# Mutating a nanobody against a Hint domain-containing protein from Mycobacteriaceae

Target sequence: MAAESLTTPLTQHVPCAGQSFGPDTLVLMANGTKRPIAELKVGDRVWSVDPETGRTSGQPVEAVLVNHDTDLLDLTITNAADVTSVVHTTAKHPFYSTARAQTEPSEVSELAATTGGAIRPGAEWVDAKDLRPGDRLTTPFRDSVAQVAGSTSVFGTADMWDLTVANTHAFFVATVTAAVLVHNCPTQ

Starting nanobody, numbered sequentially rather than by an antibody scheme: QVQLVETGGGLVQPGGSLRLSCAASGFTFSKSVMGWARQVPGKGLEWVSYILVDDFGLYQDSVKGRFTISRDNAKSTVYLQMNSLKPEDTAVYYCATLVDDEEKGTIDESWGQGTQVTVSS

The predicted pose of the binder on its target:
Amino acid sequence: MAAESLTTPLTQHVPCAGQSFGPDTLVLMANGTKRPIAELKVGDRVWSVDPETGRTSGQPVEAVLVNHDTDLLDLTITNAADVTSVVHTTAKHPFYSTARAQTEPSEVSELAATTGGAIRPGAEWVDAKDLRPGDRLTTPFRDSVAQVAGSTSVFGTADMWDLTVANTHAFFVATVTAAVLVHNCPTQ
Amino acid sequence: QVQLVETGGGLVQPGGSLRLSCAASGFTFSKSVMGWARQVPGKGLEWVSYILVDDFGLYQDSVKGRFTISRDNAKSTVYLQMNSLKPEDTAVYYCATLVDDEEKGTIDESWGQGTQVTVSS
């Protein structure tokens, strides 16, 4: 009987305008498959992790949201094997960065993130537009990262998808070669 | 009943290679996430790699570019090819399968018994 999984419910009210993914964006499911975000339904279970504790869990989708977005952005990421791939997203979608690229690599990798952020400087949610080449993103392994290679604004408008995910409020979007942690539609 | 049996461990010199195998039974292997974890002496258990249902591999940073996870669904066997081994790779390596437990809201693990890898001159 462990329905609760965090200190408080993240209830919400804030719309997720401009925080979305293209319909074919794959989501990492709790059973280890990847499914296009546009195919997900309320009650589907996604692979998730609490970025503060590192605890992995399967979490139900509480809402599927479709927005007509104008601030489209292609984010290019590089996996641990230096293979690049693209996430079709929007300028304001938050990605969880474990270390920001600065003038030099001064960060201790992820040691500080294991206990609720007590000692990990630089771990933060970062809008896609603010990610820079070399920024490190969270993968399903807390001790492993993907890196941002760059981003490109995309001309035009599109219907784009997002999710509300219970408890952790986070899920993984995936390409064929990478999976990175993103924030759900906030409900606080 | 889930059974996972690891083989292929042993003693190897720094820079050497080993291939671990994990024979699995008692579940639908081709639809399961498989993984490798290791217990380094004096430290806790840490994940090394997962392989997803579509054969997408995920790796801990310390092994990327050196280790490769793969599977053979016809043989219900997952592999870990370990190249360029270092003394810090010395550990007991465990095979695991991961199952979403919807009732508990957890992803549960089933583990093998482990195989020792020792990287030493």
């Amino acid at each position: 009987m462990a329905a609760e999984s965090l200190t408080t419910p993240l209830t919400q009210h804030v719309p997720c305008a401009g925080q979305s993914f293209g319909p074919d964006t794959l989501v990492l499911m709790a059973n280890g498959t990847k499914r296009p975000i546009a195919e997900l339904k309320v009650g589907d279970r996604v692979w998730s992790v609490d970025p503060e504790t590192g605890r992995t869990s399967g979490q139900p989708v509480e809402a599927v949201l479709v927005n007509h977005d104008t601030d489209l952005l292609d984010l290019t990421i590089t996996n641990a094997a230096d293979v690049t791939s693209v996430v079709h997203t929007t300028a304001k979608h938050p990605f969880y960065s474990t270390a920001r690229a600065q003038t030099e690599p001064s960060e201790v990798s992820e040691l500080a993130a294991t206990t609720g952020g007590a000692i990990r400087p630089g771990a933060e949610w970062v809008d896609a537009k603010d990610l820079r080449p070399g920024d490190r993103l969270t993968t399903p392994f807390r001790d492993s990262v993907a890196q941002v290679a760059g981003s490109t604004s995309v001309f035009g408008t599109a219907d784009m998808w997002d999710l509300t995910v219970a408890n952790t409020h986070a899920f993984f979007v995936a390409t064929v070669t990478a999976a990175v942690l993103v924030h759900n539609c906030p409900t606080q | 009943q889930v059974q996972l049996v690891e083989t292929g461990g042993g003693l190897v010199q720094p820079g050497g290679s080993l291939r671990l195998s994990c024979a699995a039974s008692g579940f639908t292997f081709s639809k399961s996430v498989m993984g490798w974890a290791r217990q380094v002496p004096g430290k806790g258990l840490e994940w090394v790699s997962y392989i997803l249902v579509d054969d997408f591999g995920l790796y801990q940073d310390s092994v990327k570019g050196r280790f490769t996870i793969s599977r053979d669904n016809a043989k219900s066997t997952v592999y870990l090819q370990m190249n360029s081994l270092k003394p810090e790779d010395t550990a007991v390596y465990y095979c695991a399968t991961l199952v979403d437990d919807e009732e508990k809201g957890t992803i549960d693990e089933s583990w093998g018994q482990g195989t020792q890898v020792t990287v030493s001159s």

All structures and binding changes here were predicted by a computational model, not measured.

## Trial 1: V33L

The binder's Val33, in CDR1, rested against target Trp47. With V33L, predicted binding stayed about the same, and the starting design remained the parent. Leu33 kept that contact and reached target Gly32, but binder Leu98 lost touch with target Trp47, so gains and losses may have cancelled.

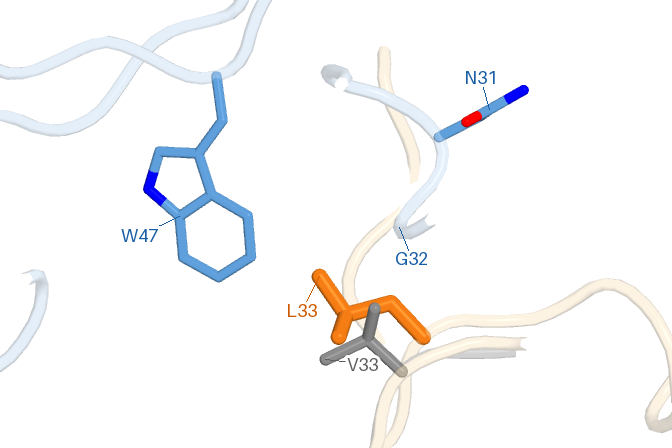
V33L near target Asn31, Gly32 and Trp47, with the old side chain gray, the new one orange and target residues blue. Dashes in these pictures mark polar contacts in a single prediction; the description keeps to bonds found in a majority of the models.

## Trial 2: Y50D, V53S, I107E

In CDR2, Tyr50 packed against target Phe141, while Val33's neighbour at the interface, Val53, touched target Gly32 and Thr33 and shared a backbone hydrogen bond with Gly32. Ile107, in CDR3, lay against target Trp47, Ser57 and Gly58. The variant was predicted to bind far more weakly than the parent and was dropped. It could not be placed confidently, perhaps because polar side chains had replaced hydrophobic packing.

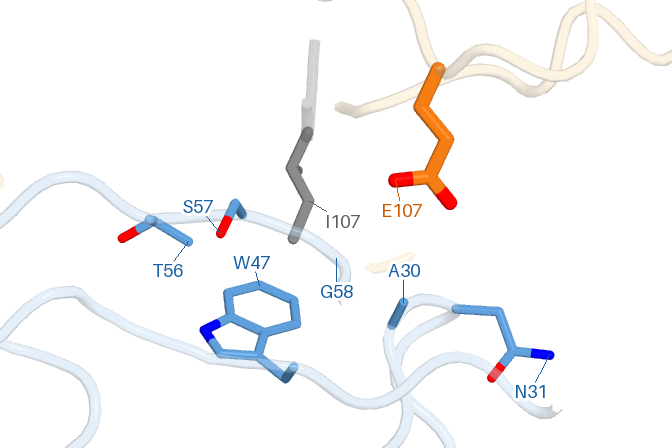
I107E laid onto the parent's pose, near target Trp47, Thr56, Ser57 and Gly58.

## Trial 3: Y50A, G105P

Tyr50 met target Phe141, and Gly105 in CDR3 only grazed target Arg45 and Ser57 to Gln59. Predicted affinity after these mutations stood below the parent's, and neither was kept. Ala50 still touched Phe141 and Pro105 remained peripheral, but binder Val53 lost its backbone bond to target Gly32. Either the missing aromatic ring or a stiffer loop could have been responsible.

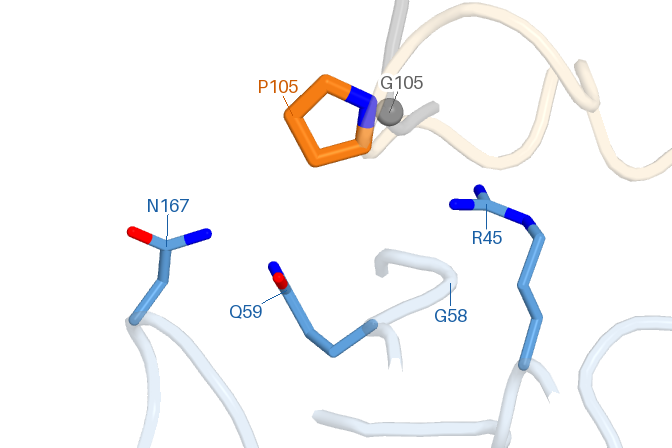
G105P near target Arg45, Gly58, Gln59 and Asn167.

## Trial 4: Y50H, G105H, I107G

These mutations replaced Tyr50 at target Phe141, the lightly touching Gly105, and Ile107 at target Trp47, Ser57 and Gly58. Introducing them brought a steep decline in predicted binding, so the parent stayed. No reliable pose emerged. Removing the side chain at 107 plausibly cost packing, though either histidine might also have hurt.

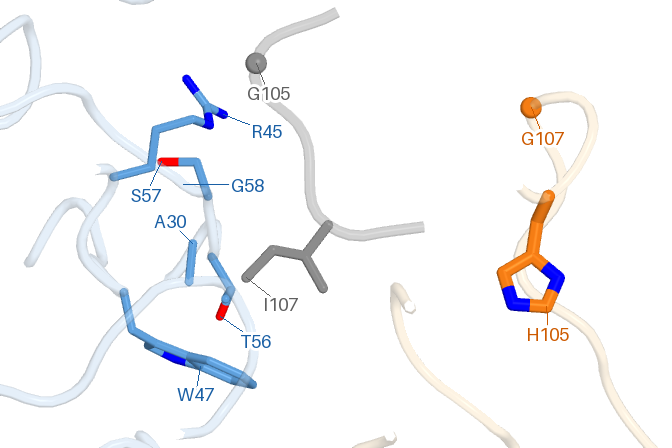
I107G and G105H laid onto the parent's pose, near target Arg45, Trp47 and Gly58.

## Trial 5: Y59I, D100W

Tyr59 in CDR2 brushed target Phe141 and Ser144, while Asp100 in CDR3 touched target Ala30 and formed a salt bridge with target Arg45. Predicted binding went down sharply, and the pair was discarded. The model gave no dependable complex. Tryptophan cannot supply the charge that paired with Arg45, which was one likely cost.

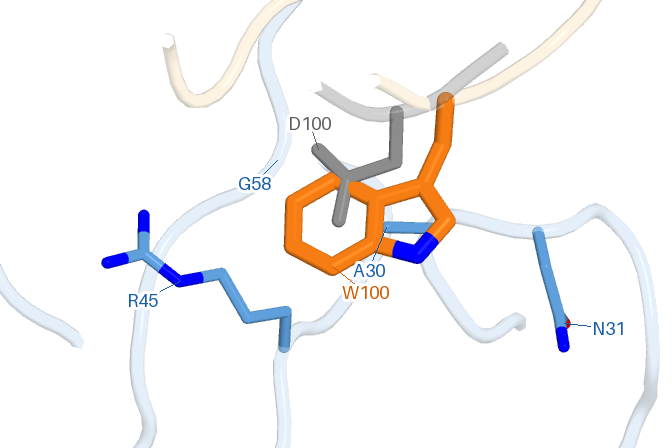
D100W near target Ala30, Asn31, Arg45 and Gly58.

## Trial 6: L58A, D100N

Leu58 in CDR2 sat against target Pro140 and Phe141, and Asp100 paired with target Arg45. This variant was a much weaker predicted binder than its parent and was set aside. Its pose was uncertain. Asparagine keeps aspartate's shape without its charge, and alanine offers less hydrophobic surface than leucine, so both changes may have mattered.

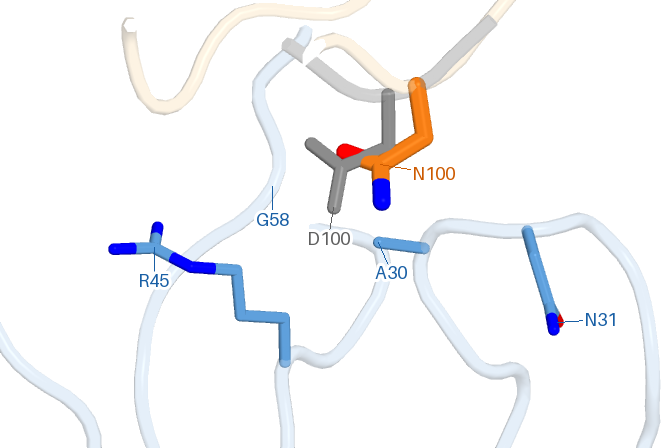
D100N near target Ala30, Asn31, Arg45 and Gly58.

## Trial 7: V33L, L52G, F56E

Val33 touched target Trp47. In CDR2, Leu52 touched target Leu28, and Phe56 lay on target Val176, Thr177 and Ala178. Predicted affinity stood above the parent's, and this variant became the new parent.

The pose shifted. Leu33 packed against target Asn31 and Trp47, Gly52 only skimmed the surface, and Glu56 had no stable partner. Binder Val53 moved its backbone bond from target Gly32 to Asn31, and binder Asp54 gained target Thr33. Since V33L alone had changed little, shedding bulk in CDR2 may have let the nanobody settle differently, though the individual contributions were unresolved.

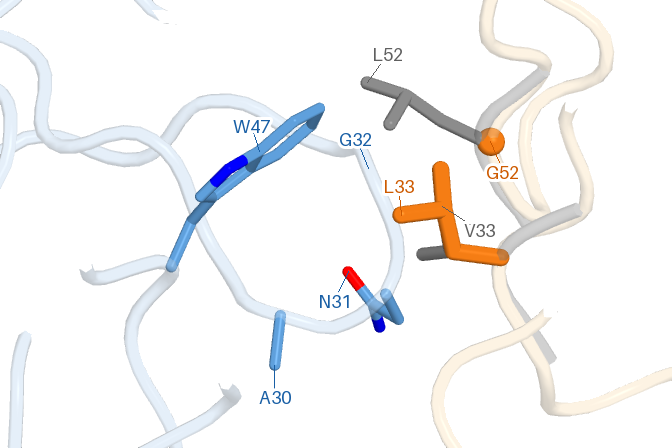
V33L and L52G near target Asn31, Gly32 and Trp47, with the old binder laid onto the new pose.

## Trial 8: L33I, L98A, E109V

Leu33 met target Asn31 and Trp47. In CDR3, Leu98 now lay on target Thr56 and Ser57, and Glu109 hydrogen-bonded to Thr56, including its backbone. Introducing the mutations produced a large drop in predicted binding, and none was retained. No trustworthy pose was found. Valine cannot make glutamate's side-chain hydrogen bonds, and alanine probably left a gap on the same target strand.

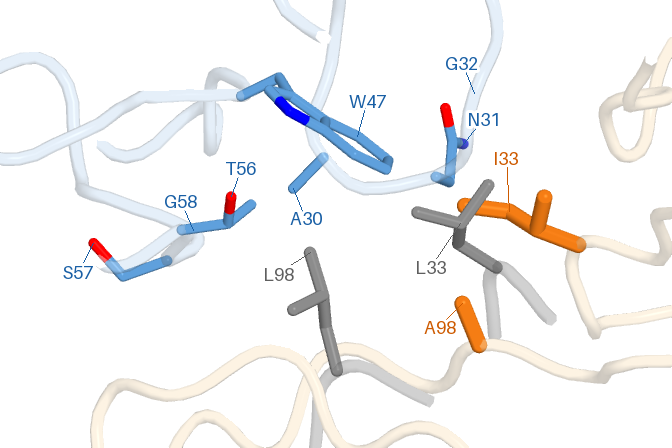
L33I and L98A near target Asn31, Trp47, Thr56 and Ser57.

## Trial 9: K31T, Y59R

Lys31 in CDR1 made only glancing contact with target Asn31, as did Tyr59 with target Phe141. Predicted binding fell a long way, leaving the parent in place. Neither new residue held a contact, and the pose moved, separating binder Val53 from target Asn31 and binder Asp54 from target Thr33. The old contacts were too slight to explain this; Tyr59 may have supported CDR2 from within.

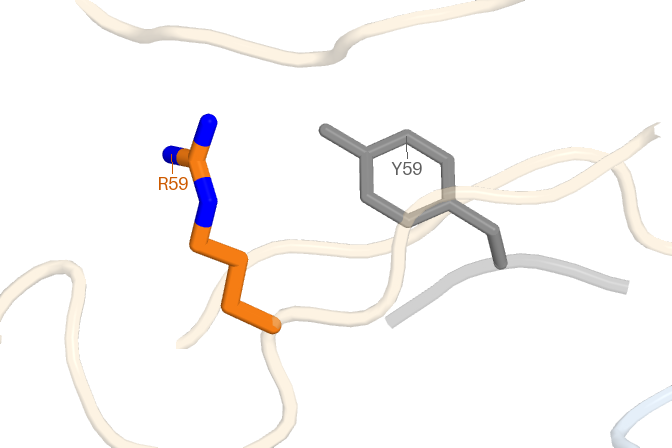
Y59R with the old binder laid onto the new pose and no target residue close enough to draw.

## Trial 10: L33Q, L58V, Y59K

Leu33 packed against target Asn31 and Trp47, Leu58 met target Phe141, and Tyr59 grazed that same ring. The variant was predicted to be by far the weaker binder and was not carried forward. It lacked a credible pose. A polar residue at 33 and a shorter one at 58 could each have loosened packing on the target's aromatic rings.

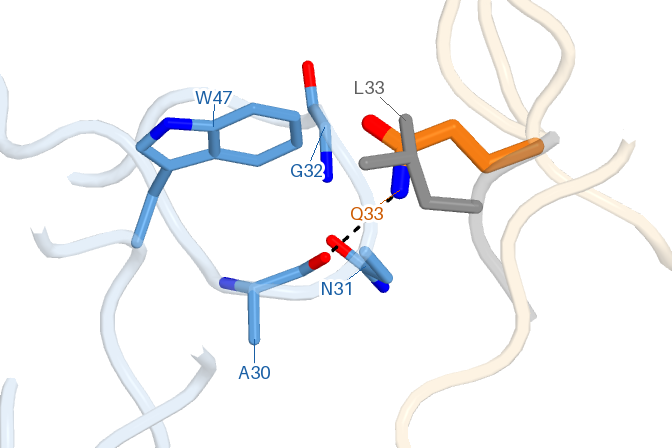
L33Q near target Ala30, Asn31, Gly32 and Trp47.

## Trial 11: Y50R, L98V

Tyr50 now spanned target Trp47 and Phe141, and Leu98 rested on target Thr56 and Ser57. Computed affinity stood far below the parent's, so both mutations were dropped. The complex could not be modelled with confidence. Arginine may have been a poor substitute for a ring between aromatic partners, and valine may have been too short.

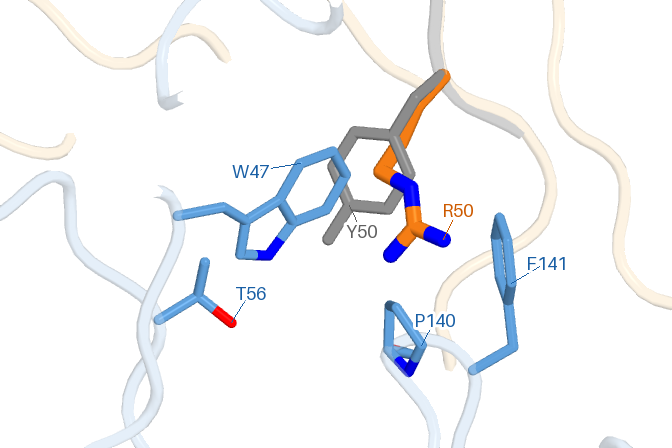
Y50R laid onto the parent's pose, near target Trp47, Thr56, Pro140 and Phe141.

## Trial 12: L58F, D108E

Leu58 touched target Phe141, whereas Asp108 in CDR3 had no lasting contact. Introducing the pair improved predicted binding, and the variant took over as parent. Phe58 kept Phe141 and also reached target Lys34, while Glu108 just brushed target Ser57. The broader ring seemed the likelier contributor, but neither mutation was tried alone.

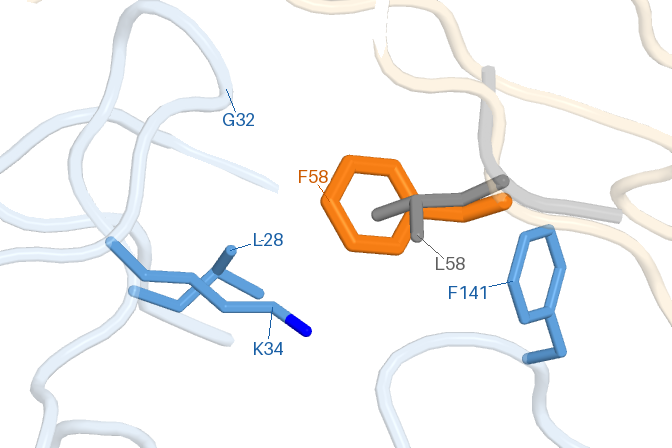
L58F near target Leu28, Gly32, Lys34 and Phe141.

## Trial 13: F58L, E109I

Phe58 bridged target Lys34 and Phe141, and Glu109 packed against and hydrogen-bonded to target Thr56. Predicted binding went down steeply, and the parent was retained. Leu58 no longer reached Lys34, Ile109 hardly met Thr56, and binder Leu98 also lost Thr56. Leucine at 58 had served in earlier parents, which suggested that losing the glutamate's hydrogen bonds accounted for much of the damage.

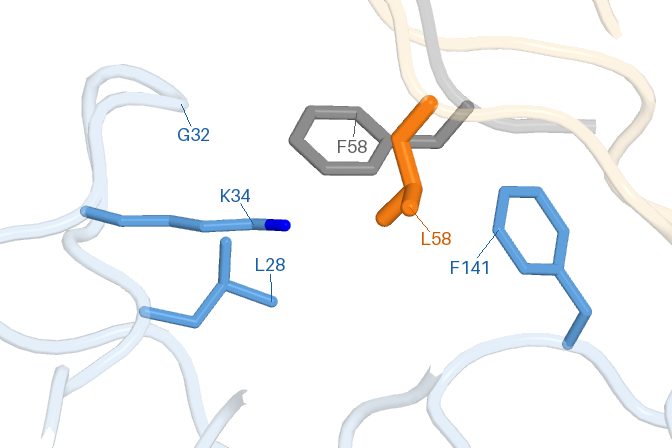
F58L near target Leu28, Gly32, Lys34 and Phe141.

## Trial 14: T106N

Thr106 in CDR3 leaned on target Gln59. The T106N variant was predicted to be neither appreciably stronger nor weaker than the parent, and was not adopted. Asn106 exchanged that packing for a hydrogen bond to target Asn167, apparently an even trade.

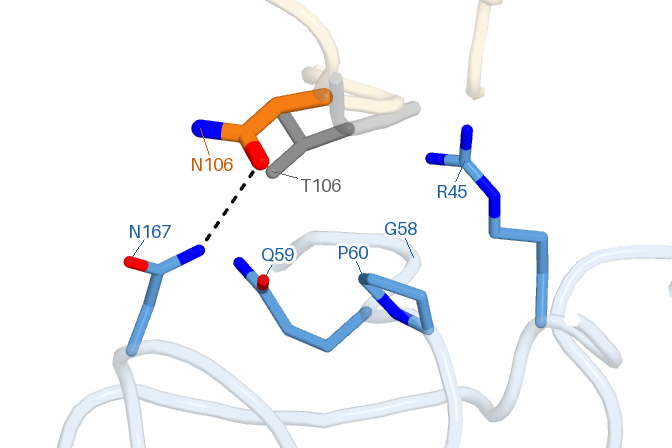
T106N near target Arg45, Gln59, Pro60 and Asn167.

## Trial 15: L33N, V53I

Leu33 lay on target Asn31 and Trp47, and Val53 held Asn31 through packing and a backbone bond. Predicted affinity ended far below the parent's, and the variant was discarded. Ile53 preserved valine's contacts. Asn33 touched target Gly32 and Trp47 and hydrogen-bonded to the backbone of target Ala30. Further away, binder Gln60 lost target Phe141 and binder Asp61 lost contacts with target Ser144. The new bond probably could not offset those losses and the greater polarity beside Trp47.

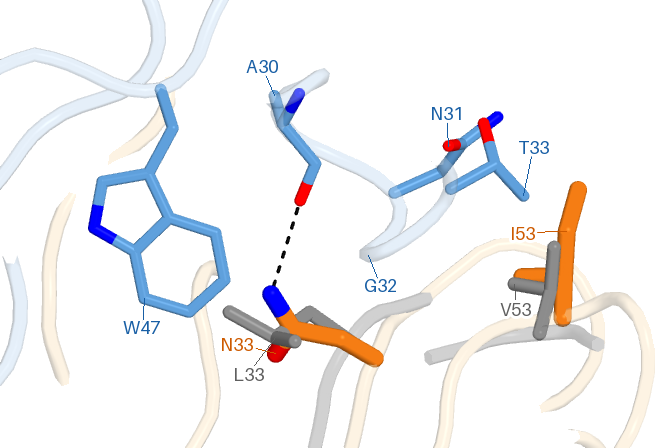
L33N and V53I near target Ala30, Asn31, Gly32 and Trp47.

## Trial 16: I107L

Ile107 now packed against target Arg45 and Gly58 and shared a backbone hydrogen bond with Gly58. Introducing I107L improved predicted binding, making this the new parent. Leu107 kept the same partners, while binder Thr106 lost target Gln59. The contacts did not explain the gain, although leucine's different branching may have fitted more comfortably.

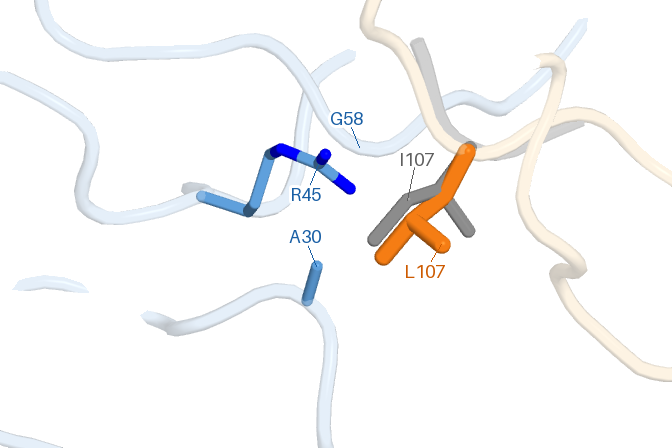
I107L near target Ala30, Arg45 and Gly58.

## Trial 17: L33V, L98I, G105A

Leu33 touched target Asn31 and Trp47, Leu98 touched target Thr56 and Ser57, and the backbone of Gly105 now hydrogen-bonded to target Arg45. Predicted binding dropped heavily, and the parent stood. In a shifted pose, Val33 kept only Asn31, Ile98 moved to target Trp47, and Ala105 lost the Arg45 bond. The binder's own Trp47 also lost its hydrogen bond to target Thr56. Changes to CDR3 shape may have unsettled the wider interface.

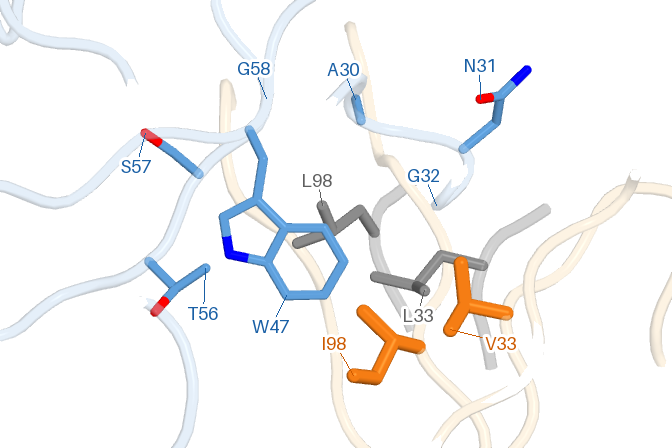
L33V and L98I near target Asn31, Trp47, Thr56 and Ser57.

## Trial 18: L33V, Y59L, G105K

Leu33 sat on target Asn31 and Trp47, Tyr59 skimmed target Phe141 and Ser144, and Gly105 bonded to target Arg45. The variant was a far weaker predicted binder than the parent and was dropped. Val33 kept both partners, but Leu59 held none and Lys105 lost the backbone bond. The pose shifted, pulling binder Tyr50 off target Trp47 and binder Phe58 off target Lys34. Glycine's flexibility may have been needed at 105, and lysine also brought a like charge near Arg45.

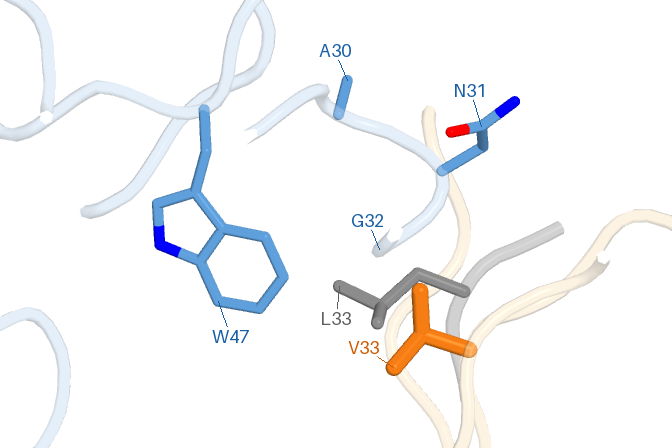
L33V near target Ala30, Asn31, Gly32 and Trp47.

## The final design

The best design came from trial 16 and carried V33L, L52G, F56E, L58F, I107L and D108E. It was predicted to bind far better than the start, with a confidently modelled interface.

Final sequence: QVQLVETGGGLVQPGGSLRLSCAASGFTFSKSLMGWARQVPGKGLEWVSYIGVDDEGFYQDSVKGRFTISRDNAKSTVYLQMNSLKPEDTAVYYCATLVDDEEKGTLEESWGQGTQVTVSS

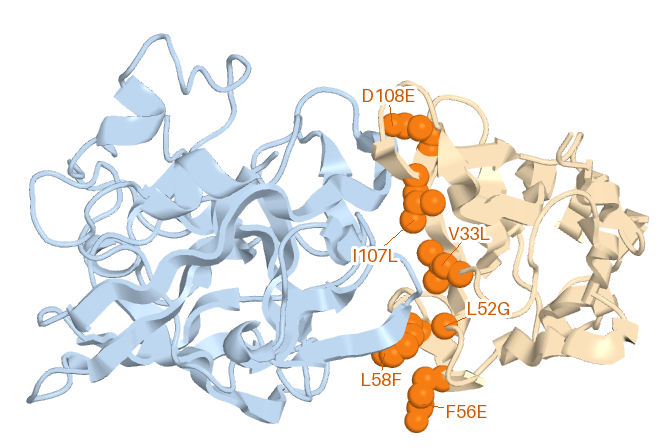
The whole final complex, with the target pale blue, the binder pale orange and side chains that differ from the start as orange spheres.

## What this target wants

The predictions favored hydrophobic and aromatic side chains around target Trp47 and Phe141: leucine at binder position 33, tyrosine at 50 and phenylalanine at 58. Beside them, binder Val53 paired its backbone with target Asn31, in a pose that appeared once the bulky residues at 52 and 56 were replaced along with Val33.

Along the target's Arg55 to Gly58 strand and nearby Arg45, they favored leucines at 98 and 107, glycine at 105, and acids at 100 and 109. Asp100 formed a salt bridge with Arg45, while Glu109 paired with Arg55 and hydrogen-bonded to Thr56. The framework contributed too, with binder Lys43 pairing with target Asp143, binder Trp47 meeting target Thr56 and Phe141, and binder Asp61 bonding to target Ser144 and Val145. Position 106 tolerated a polar swap.

The predictions argued against polar residues at 33, shortening Leu98, removing either CDR3 acid at 100 or 109, and replacing Tyr50, Tyr59 or Gly105. Those changes all came with other mutations, so they are warnings about combinations more than verdicts on single residues.